# Side-chain recognition in a minibinder for a Cellulomonas SRPBCC protein

The target was an SRPBCC domain-containing protein from an unclassified Cellulomonas.

Target sequence: MNELVSRAYTCRTPVSASRVWSALTDSEQTPTYLYGMTLVSSWTNHATLHAAHPLGHALRGEVLCCRPGERLSYVLQGVGDDPPVYLTWQIAPDEDGCTVRLEVDELGADGDGDDTWPTVLERLAELLAAA

Starting minibinder sequence: SKKEIEKTVKKLKTKKELLDYAKKELEKIASSLKEMEKFMSNLLEVVYKHPKQFGHSYLNLALPIVQVFEGVLAAN

Folding the sequences together gives this model.
């Protein structure tokens, strides 16, 4: 059985931490950058999380940590015996905006061209720039 | 068709090959959102049945496939 592999990604944005938090938690914004998925949750610790795409299967999850404007962590479960994917978002304010970090823990083997999470960060940065 | 998609997917060995297949097929039908959505629905159902073939979970395959779809749609 393969173990979880942790990867981290960052982007820089000139917008406020509050604006970034909105993008991470607003069900109308998450599909723009997060694999087309609409995330719906009360965003409290241990709250149920639903992730859905109209062309794909709905996923269930759980909020693991919610510190508004600072840190959001949750797990997405597949169907049946599928292993989970853990996402941890961190927002670090600085003089000119903030740095957004995503840490992903998921089961898988590395291969050439298999990592698609950098595109998530690119699309998030584009969403924030359009605001 | 779904049977043709399943036949092809069963021959693929890697996540990269699966994503390349999806991109290639979507590009052929990029003029029709309805056909793109139909292909996606069929592809994801086939992948749901055979995820371990690629050494990944269904989630680890489906999310990037949806990303390919969005990329082709944006380009057209």
């Amino acid at each position: 059985m393969n173990e979880l592999v942790s990867r981290a990604y960052t982007c820089r944005t000139p917008v406020s931490a509050s604006r970034v938090w909105s993008a991470l938690t607003d069900s109308e914004q998450t599909p723009t950058y997060l694999y087309g998925m609409t995330l719906v949750s009360s965003w409290t610790n241990h709250a149920t999380l639903h992730a859905a795409h109209p062309l794909g299967h709905a996923l269930r999850g759980e909020v693991l940590c919610c510190r508004p404007g600072e840190r959001l962590s949750y797990v997405l479960q597949g169907v049946g015996d599928d292993p989970p994917v853990y996402l941890t978002w961190q927002i670090a304010p600085d003089e000119d905006g903030c740095t957004v970090r995503l840490e992903v823990d998921e089961l898988g083997a590395d291969g050439d061209g298999d990592d698609t999470w950098p595109t998530v960060l690119e699309r998030l940065a584009e969403l924030l720039a359009a605001a | 068709s779904k049977k043709e998609i399943e036949k092809t997917v069963k021959k693929l060995k890697t996540k990269k090959e699966l994503l390349d297949y999806a991109k290639k097929e979507l590009e052929k039908i990029a003029s029709s959102l309805k056909e793109m959505e139909k292909f996606m629905s069929n592809l994801l159902e086939v992948v749901y049945k055979h995820p371990k073939q690629f050494g990944h979970s269904y989630l680890n395959l489906a999310l990037p496939i949806v990303q390919v779809f969005e990329g082709v749609l944006a380009a057209n």

All structures and outcomes described here were computed, and none was measured in an experiment.

## 1. L44E+Q67R

L44E+Q67R was predicted to be harmful relative to the starting design. It put a negative charge in place of Leu44 in the binder's third helix and a positive one in place of Gln67 in the fourth. Neither design could be placed reliably on the target, so no contacts explained the difference. The starting design was kept.

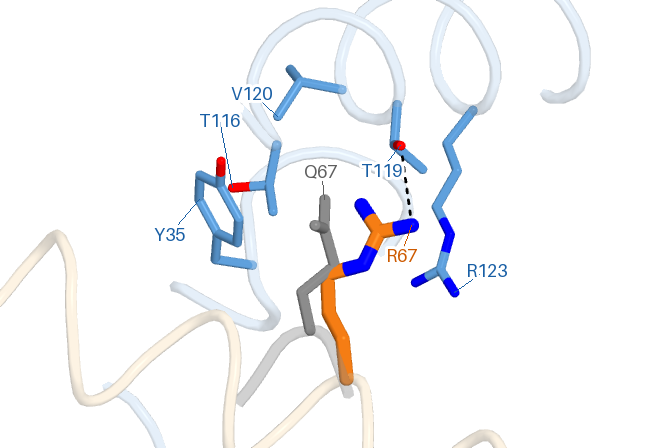
Q67R is shown with target Tyr35, Thr116 and Arg123, with the old side chain gray, the new one orange and target residues blue, as in every close-up. Dashes in these pictures mark polar contacts in a single prediction; some don't hold up in repeat predictions, and the text doesn't count them.

## 2. L19T+E70S

The prediction for L19T+E70S was harmful. Small hydroxyl side chains replaced binder Leu19 in the second helix and Glu70 in the fourth. Both tend to favor helices less than the residues they replaced, but with the binding mode still unresolved, the cause remained open. Neither mutation was retained.

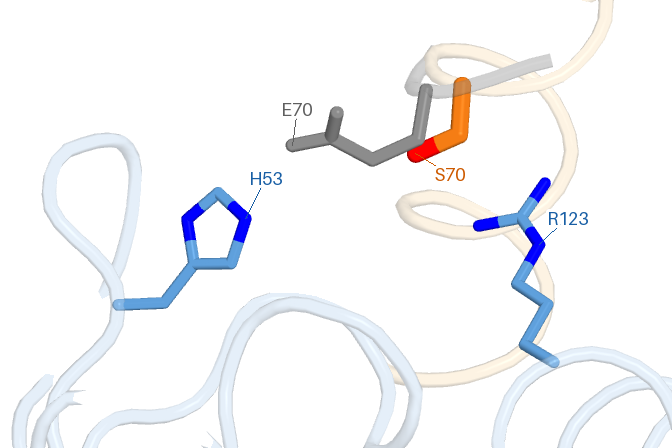
E70S is shown with target His53 and Arg123.

## 3. S31G+L63F

S31G+L63F was predicted to be very helpful. A defined binding mode appeared, in which Phe63, on the binder's fourth helix, lay against Leu34, Tyr35 and Met37 of a target loop and Thr116 and Trp117 of a target helix. A broad, nonpolar ring plausibly suited this largely hydrophobic pocket. Gly31, in a binder loop, made no lasting contact with the target, though an effect through backbone flexibility could not be excluded. Both mutations were carried forward in what became the best design so far.

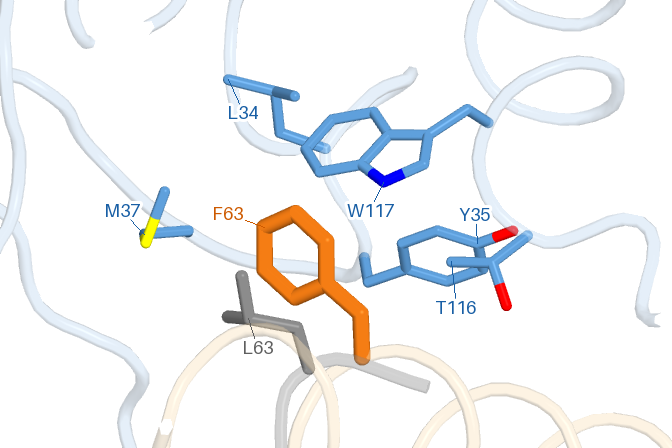
L63F is shown with target Leu34, Tyr35, Met37, Thr116 and Trp117.

## 4. F63W

On its own, F63W was predicted to be very harmful. The larger ring kept target Tyr35, Met37 and Trp117 but traded Leu34 and Thr116 for the strand residues Leu59, Leu76 and Val85. The binder moved, gaining contacts with target Leu55, Gly78 and Val79, while its Lys15 lost a salt bridge to target Asp114 and its Leu44 and Glu45 left target Gly56 and His57. Tryptophan was probably too bulky to sit as phenylalanine had. Phe63 stayed.

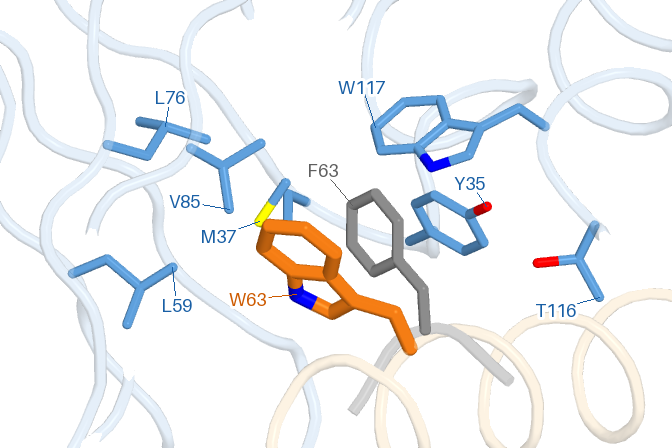
F63W is shown with target Tyr35, Met37, Leu59, Leu76, Val85, Thr116 and Trp117.

## 5. K15N+F63M

The K15N+F63M variant was predicted to be harmful. Lys15, in the binder's second helix, had formed salt bridges with target Asp112 and Asp114, whereas the shorter, neutral asparagine held no stable contact. Binder Met63 still reached target Tyr35, Thr116 and Trp117, but not Leu34 or Met37. Lost charge pairing, a less completely filled pocket, or both could have been responsible. The variant was set aside.

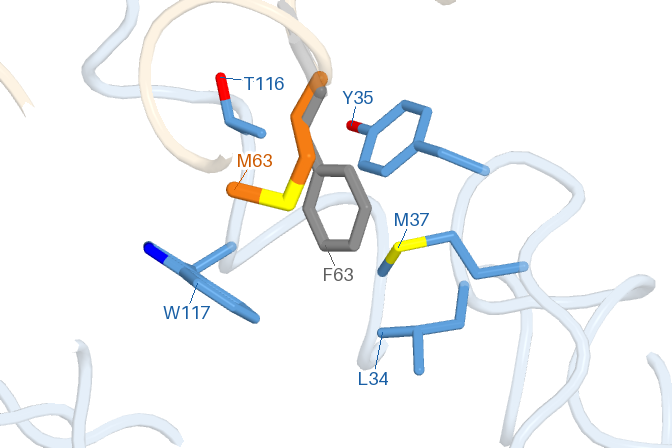
F63M is shown with target Leu34, Tyr35, Met37, Thr116 and Trp117.

## 6. Y58H+E70V

A very harmful effect was predicted for Y58H+E70V. Both positions lay in the binder's fourth helix. Tyr58 had rested on target Leu59, hydrogen-bonded to the backbone of target His57, and bonded through its own backbone to target Asp82. Binder Glu70 had formed a salt bridge with target Arg123. Histidine lacks the reach of tyrosine and valine carries no charge, so either mutation might have removed an anchor. The variant had no dependable placement and was dropped.

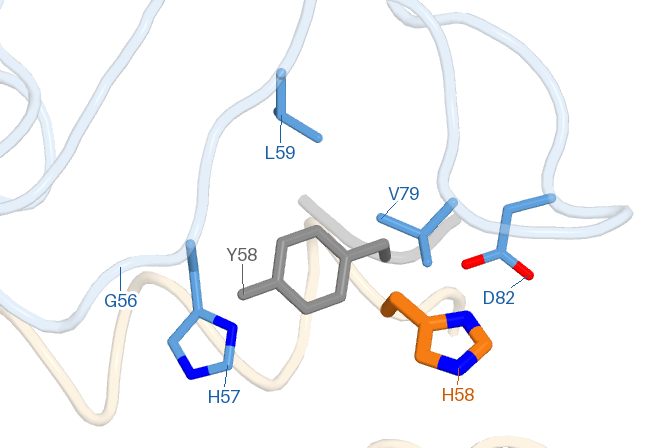
Y58H is shown with target Gly56, His57, Leu59, Val79 and Asp82.

## 7. E37F+Y48F

E37F+Y48F was predicted to be harmless, leaving the design about where it stood. In the binder's third helix, Phe37 touched target Leu55 as glutamate had, and Phe48 preserved the tyrosine's contacts with target His57 and Val79. Elsewhere, binder Asn60 lost its hydrogen bond to target Glu106. The tyrosine hydroxyl appeared dispensable, and the added ring at 37 found no new partner. The best design so far was unchanged.

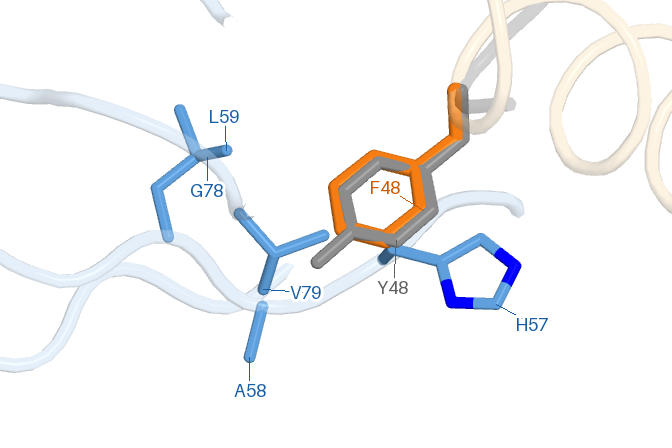
Y48F is shown with target His57, Ala58, Leu59, Gly78 and Val79.

## 8. Y48E+F63L

Together, Y48E+F63L were predicted to be very harmful. Binder Glu48 stayed against target His57 and Val79 and added a hydrogen bond to the histidine. Binder Leu63 retained target Tyr35, Met37 and Thr116 but fell short of Leu34 and Trp117. The binder's Leu44 also lost target Gly56, and its Lys52 lost Asp81 and Pro83. The new hydrogen bond apparently could not make up for the missing rings, although their separate costs were unknown. Neither mutation was kept.

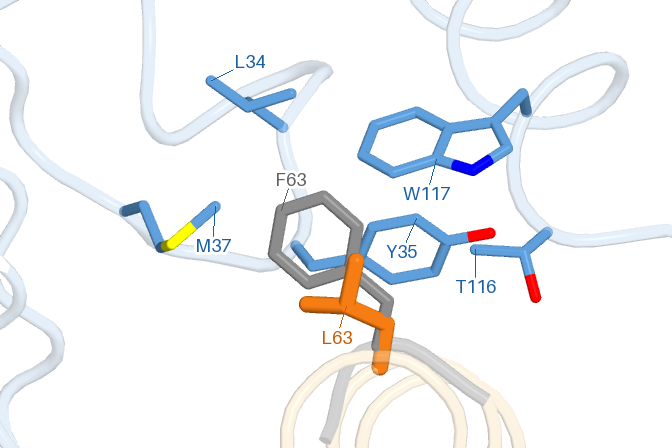
F63L is shown with target Leu34, Tyr35, Met37, Thr116 and Trp117.

## 9. Q67H

Q67H was predicted to be helpful. In the binder's fourth helix, glutamine had touched target Tyr35 and hydrogen-bonded to target Asp115. Histidine gave up that bond, but both lay against Tyr35 and hydrogen-bonded to it, while also contacting target Thr116. Binder Pro64 and Glu70 gained contacts with Thr116 and Tyr35, respectively. A compact ring with polar nitrogens seemed well matched to this rim of the pocket. His67 joined the best design so far.

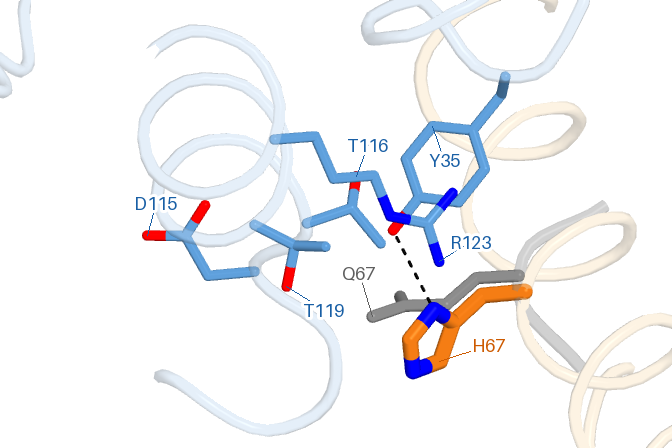
Q67H is shown with target Tyr35, Asp115, Thr116, Thr119 and Arg123.

## 10. P64A+G71A

For P64A+G71A, the predicted effect was helpful. Binder Ala64 only grazed target Thr116, which the proline had contacted more fully, and position 71 made no persistent contact before or after. Farther away, binder His56 gained a hydrogen bond to the backbone of target Leu107 and a contact with Gly108, and binder Leu59 reached target Leu76.

Alanine favors helices much more than proline or glycine, so the benefit may have come from a more regular fourth helix that presented its other side chains better. The two mutations were not separated, and both were carried forward.

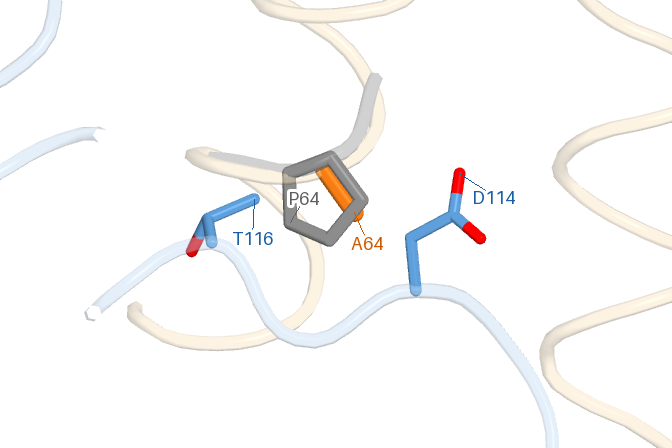
P64A is shown with target Asp114 and Thr116.

## 11. E37V+L44I

E37V+L44I was predicted to be harmful. Binder Val37 scarcely reached target Leu55, and binder Ile44 kept Leu55 but lost Gly56. Binder Lys15 and His67 gained polar interactions, but packing thinned: binder Glu45, Leu59 and Phe63 lost target His57, Trp117 and Val120, respectively. Valine and isoleucine both branch close to the backbone, which may have suited the third helix and its fit against the target loop less well. The variant was not adopted.

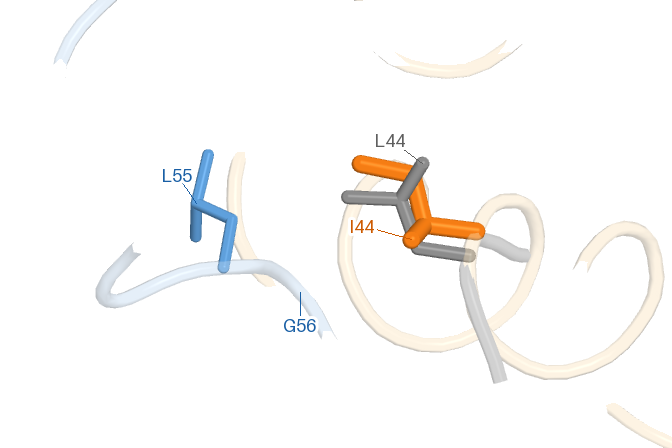
L44I is shown with target Leu55 and Gly56.

## 12. V66K

The single mutation V66K was predicted to be very harmful. Val66, in the binder's fourth helix, had sat against target Tyr35. With lysine there, no reliable binding mode remained. A long, charged side chain was probably hard to accommodate where a small nonpolar one had met the aromatic ring. Val66 was retained.

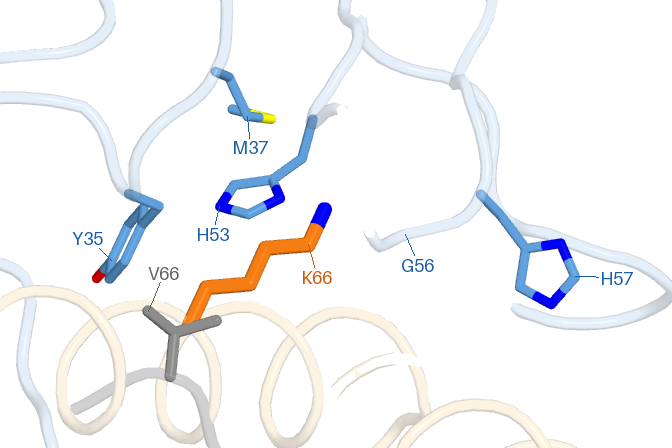
V66K is shown with target Tyr35, Met37, His53, Gly56 and His57.

## 13. S57E+F63Q

S57E+F63Q was predicted to be very harmful. Ser57, in a binder loop, had touched target Pro83, and binder Phe63 had occupied the pocket, which by then included target Val120. The variant's position on the target became uncertain. Glutamine offered a polar amide to a mostly nonpolar site, while glutamate may have been repelled by target Asp81 and Asp82, next to Pro83. Either explanation was plausible, and both mutations were discarded.

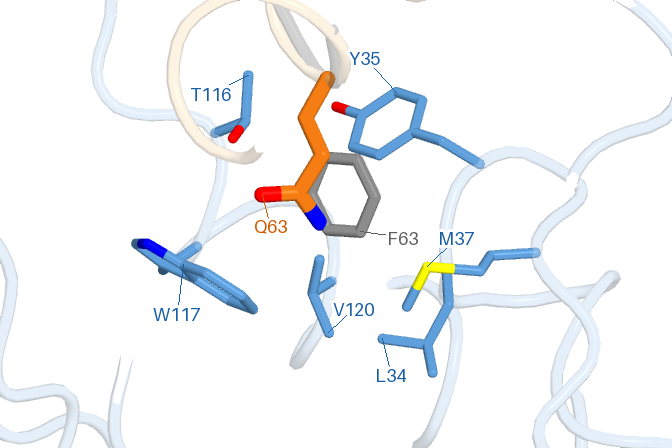
F63Q is shown with target Leu34, Tyr35, Met37, Thr116, Trp117 and Val120, with the variant superimposed on the earlier design's pose.

## 14. S41Y+L59K

The S41Y+L59K pair was predicted to be very harmful. In the binder's third helix, Tyr41 merely brushed target Leu55, as serine had. In the fourth, binder Leu59 had nestled among target Met37, Leu59, Leu76, Val85 and Trp117. Lysine lost Met37, Leu76 and Trp117, instead touching Pro84 and forming hydrogen bonds involving target Asp82 and Pro83.

The binder settled differently, gaining hydrogen bonds to target Ala109 and Asp110 but losing packing at Gly56, His57 and Asp82. The cost of burying a charge was a likely cause, although the lysine was not tested alone. The variant was rejected.

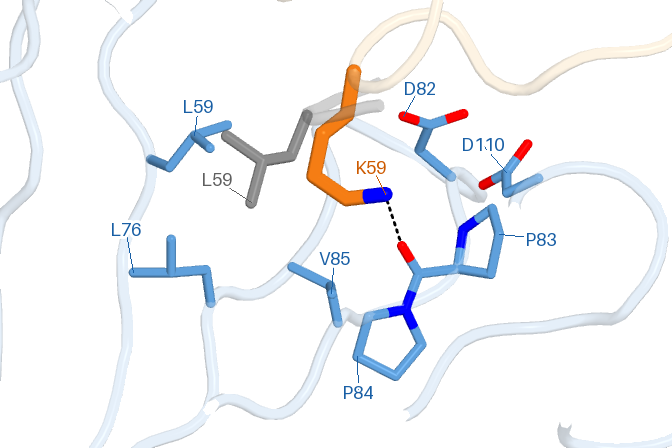
L59K is shown with target Leu59, Leu76, Asp82, Pro83, Pro84, Val85 and Asp110.

## 15. F54Y

F54Y was predicted to be harmless, with essentially no change. Neither side chain at this binder loop position engaged the target consistently, so the added hydroxyl presumably had little to gain or disturb. Phe54 remained.

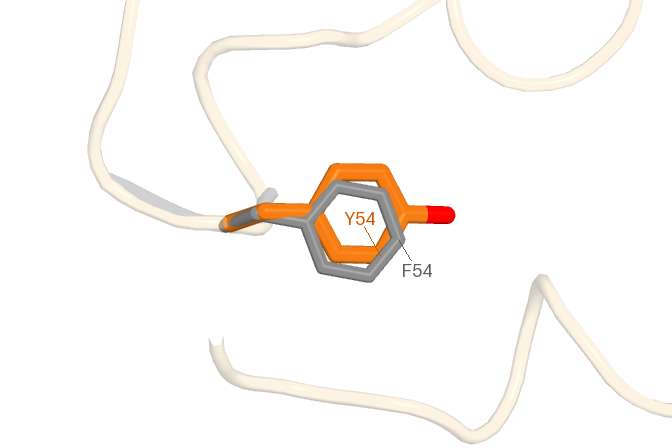
F54Y is shown alone, as no target residue lay close enough to be drawn.

## 16. L44P

For L44P, the prediction was very harmful. Binder Leu44 had rested against target Leu55 and Gly56, and with proline the complex could no longer be modelled with confidence. Proline lacks both leucine's reach and the backbone amide hydrogen that a helix uses, so it may have distorted the third helix as well as removing the contact. Leu44 was kept.

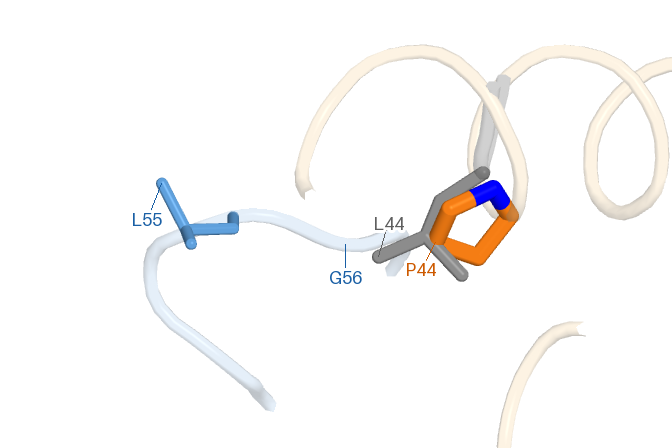
L44P is shown with target Leu55 and Gly56, with the variant overlaid on the earlier design's pose.

## The resulting design and what the target favored

The best design overall came from variant 10 and carried S31G+L63F+P64A+Q67H+G71A. It was predicted to be far better than the start, with a confidently modelled interface.

Final sequence: SKKEIEKTVKKLKTKKELLDYAKKELEKIAGSLKEMEKFMSNLLEVVYKHPKQFGHSYLNLAFAIVHVFEAVLAAN

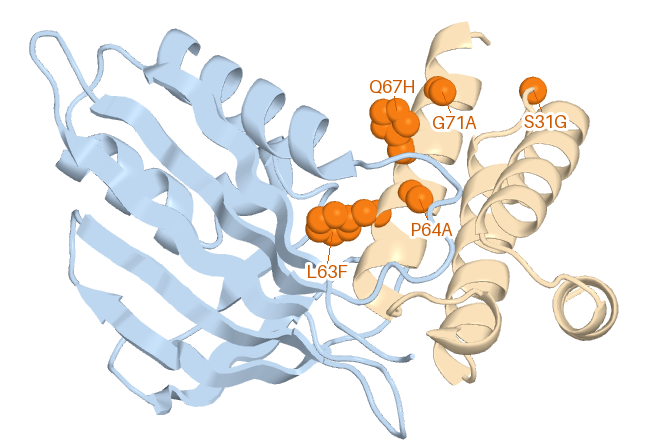
The whole final complex is shown with the target pale blue, the binder pale orange and the side chains that differ from the start as orange spheres.

The predictions favored a hydrophobic center on the binder's fourth helix, with Phe63 in the pocket around target Tyr35 and Trp117, and Leu59 reaching the adjoining strands. Tryptophan at 63 fared much worse, and variants with methionine, leucine or glutamine there also declined, though each carried a second mutation. Target Tyr35 was best served by a small nonpolar residue at binder position 66 and a hydrogen-bonding ring at 67. Alanines at 64 and 71 were favored as a pair.

Around that center, the preferred binder kept Leu44 against target Leu55 and Gly56, an aromatic ring at 48 against His57 and Val79, and Tyr58 bonded to the target backbone. Its Lys15 lay along the acidic loop at target Asp112 and Asp114, and its Glu70 paired with Arg123, although neither was tested alone. The predictions argued against lysine at 66, proline at 44 and probably a charge at 59, and against accepting extra polar contacts at the expense of close nonpolar packing.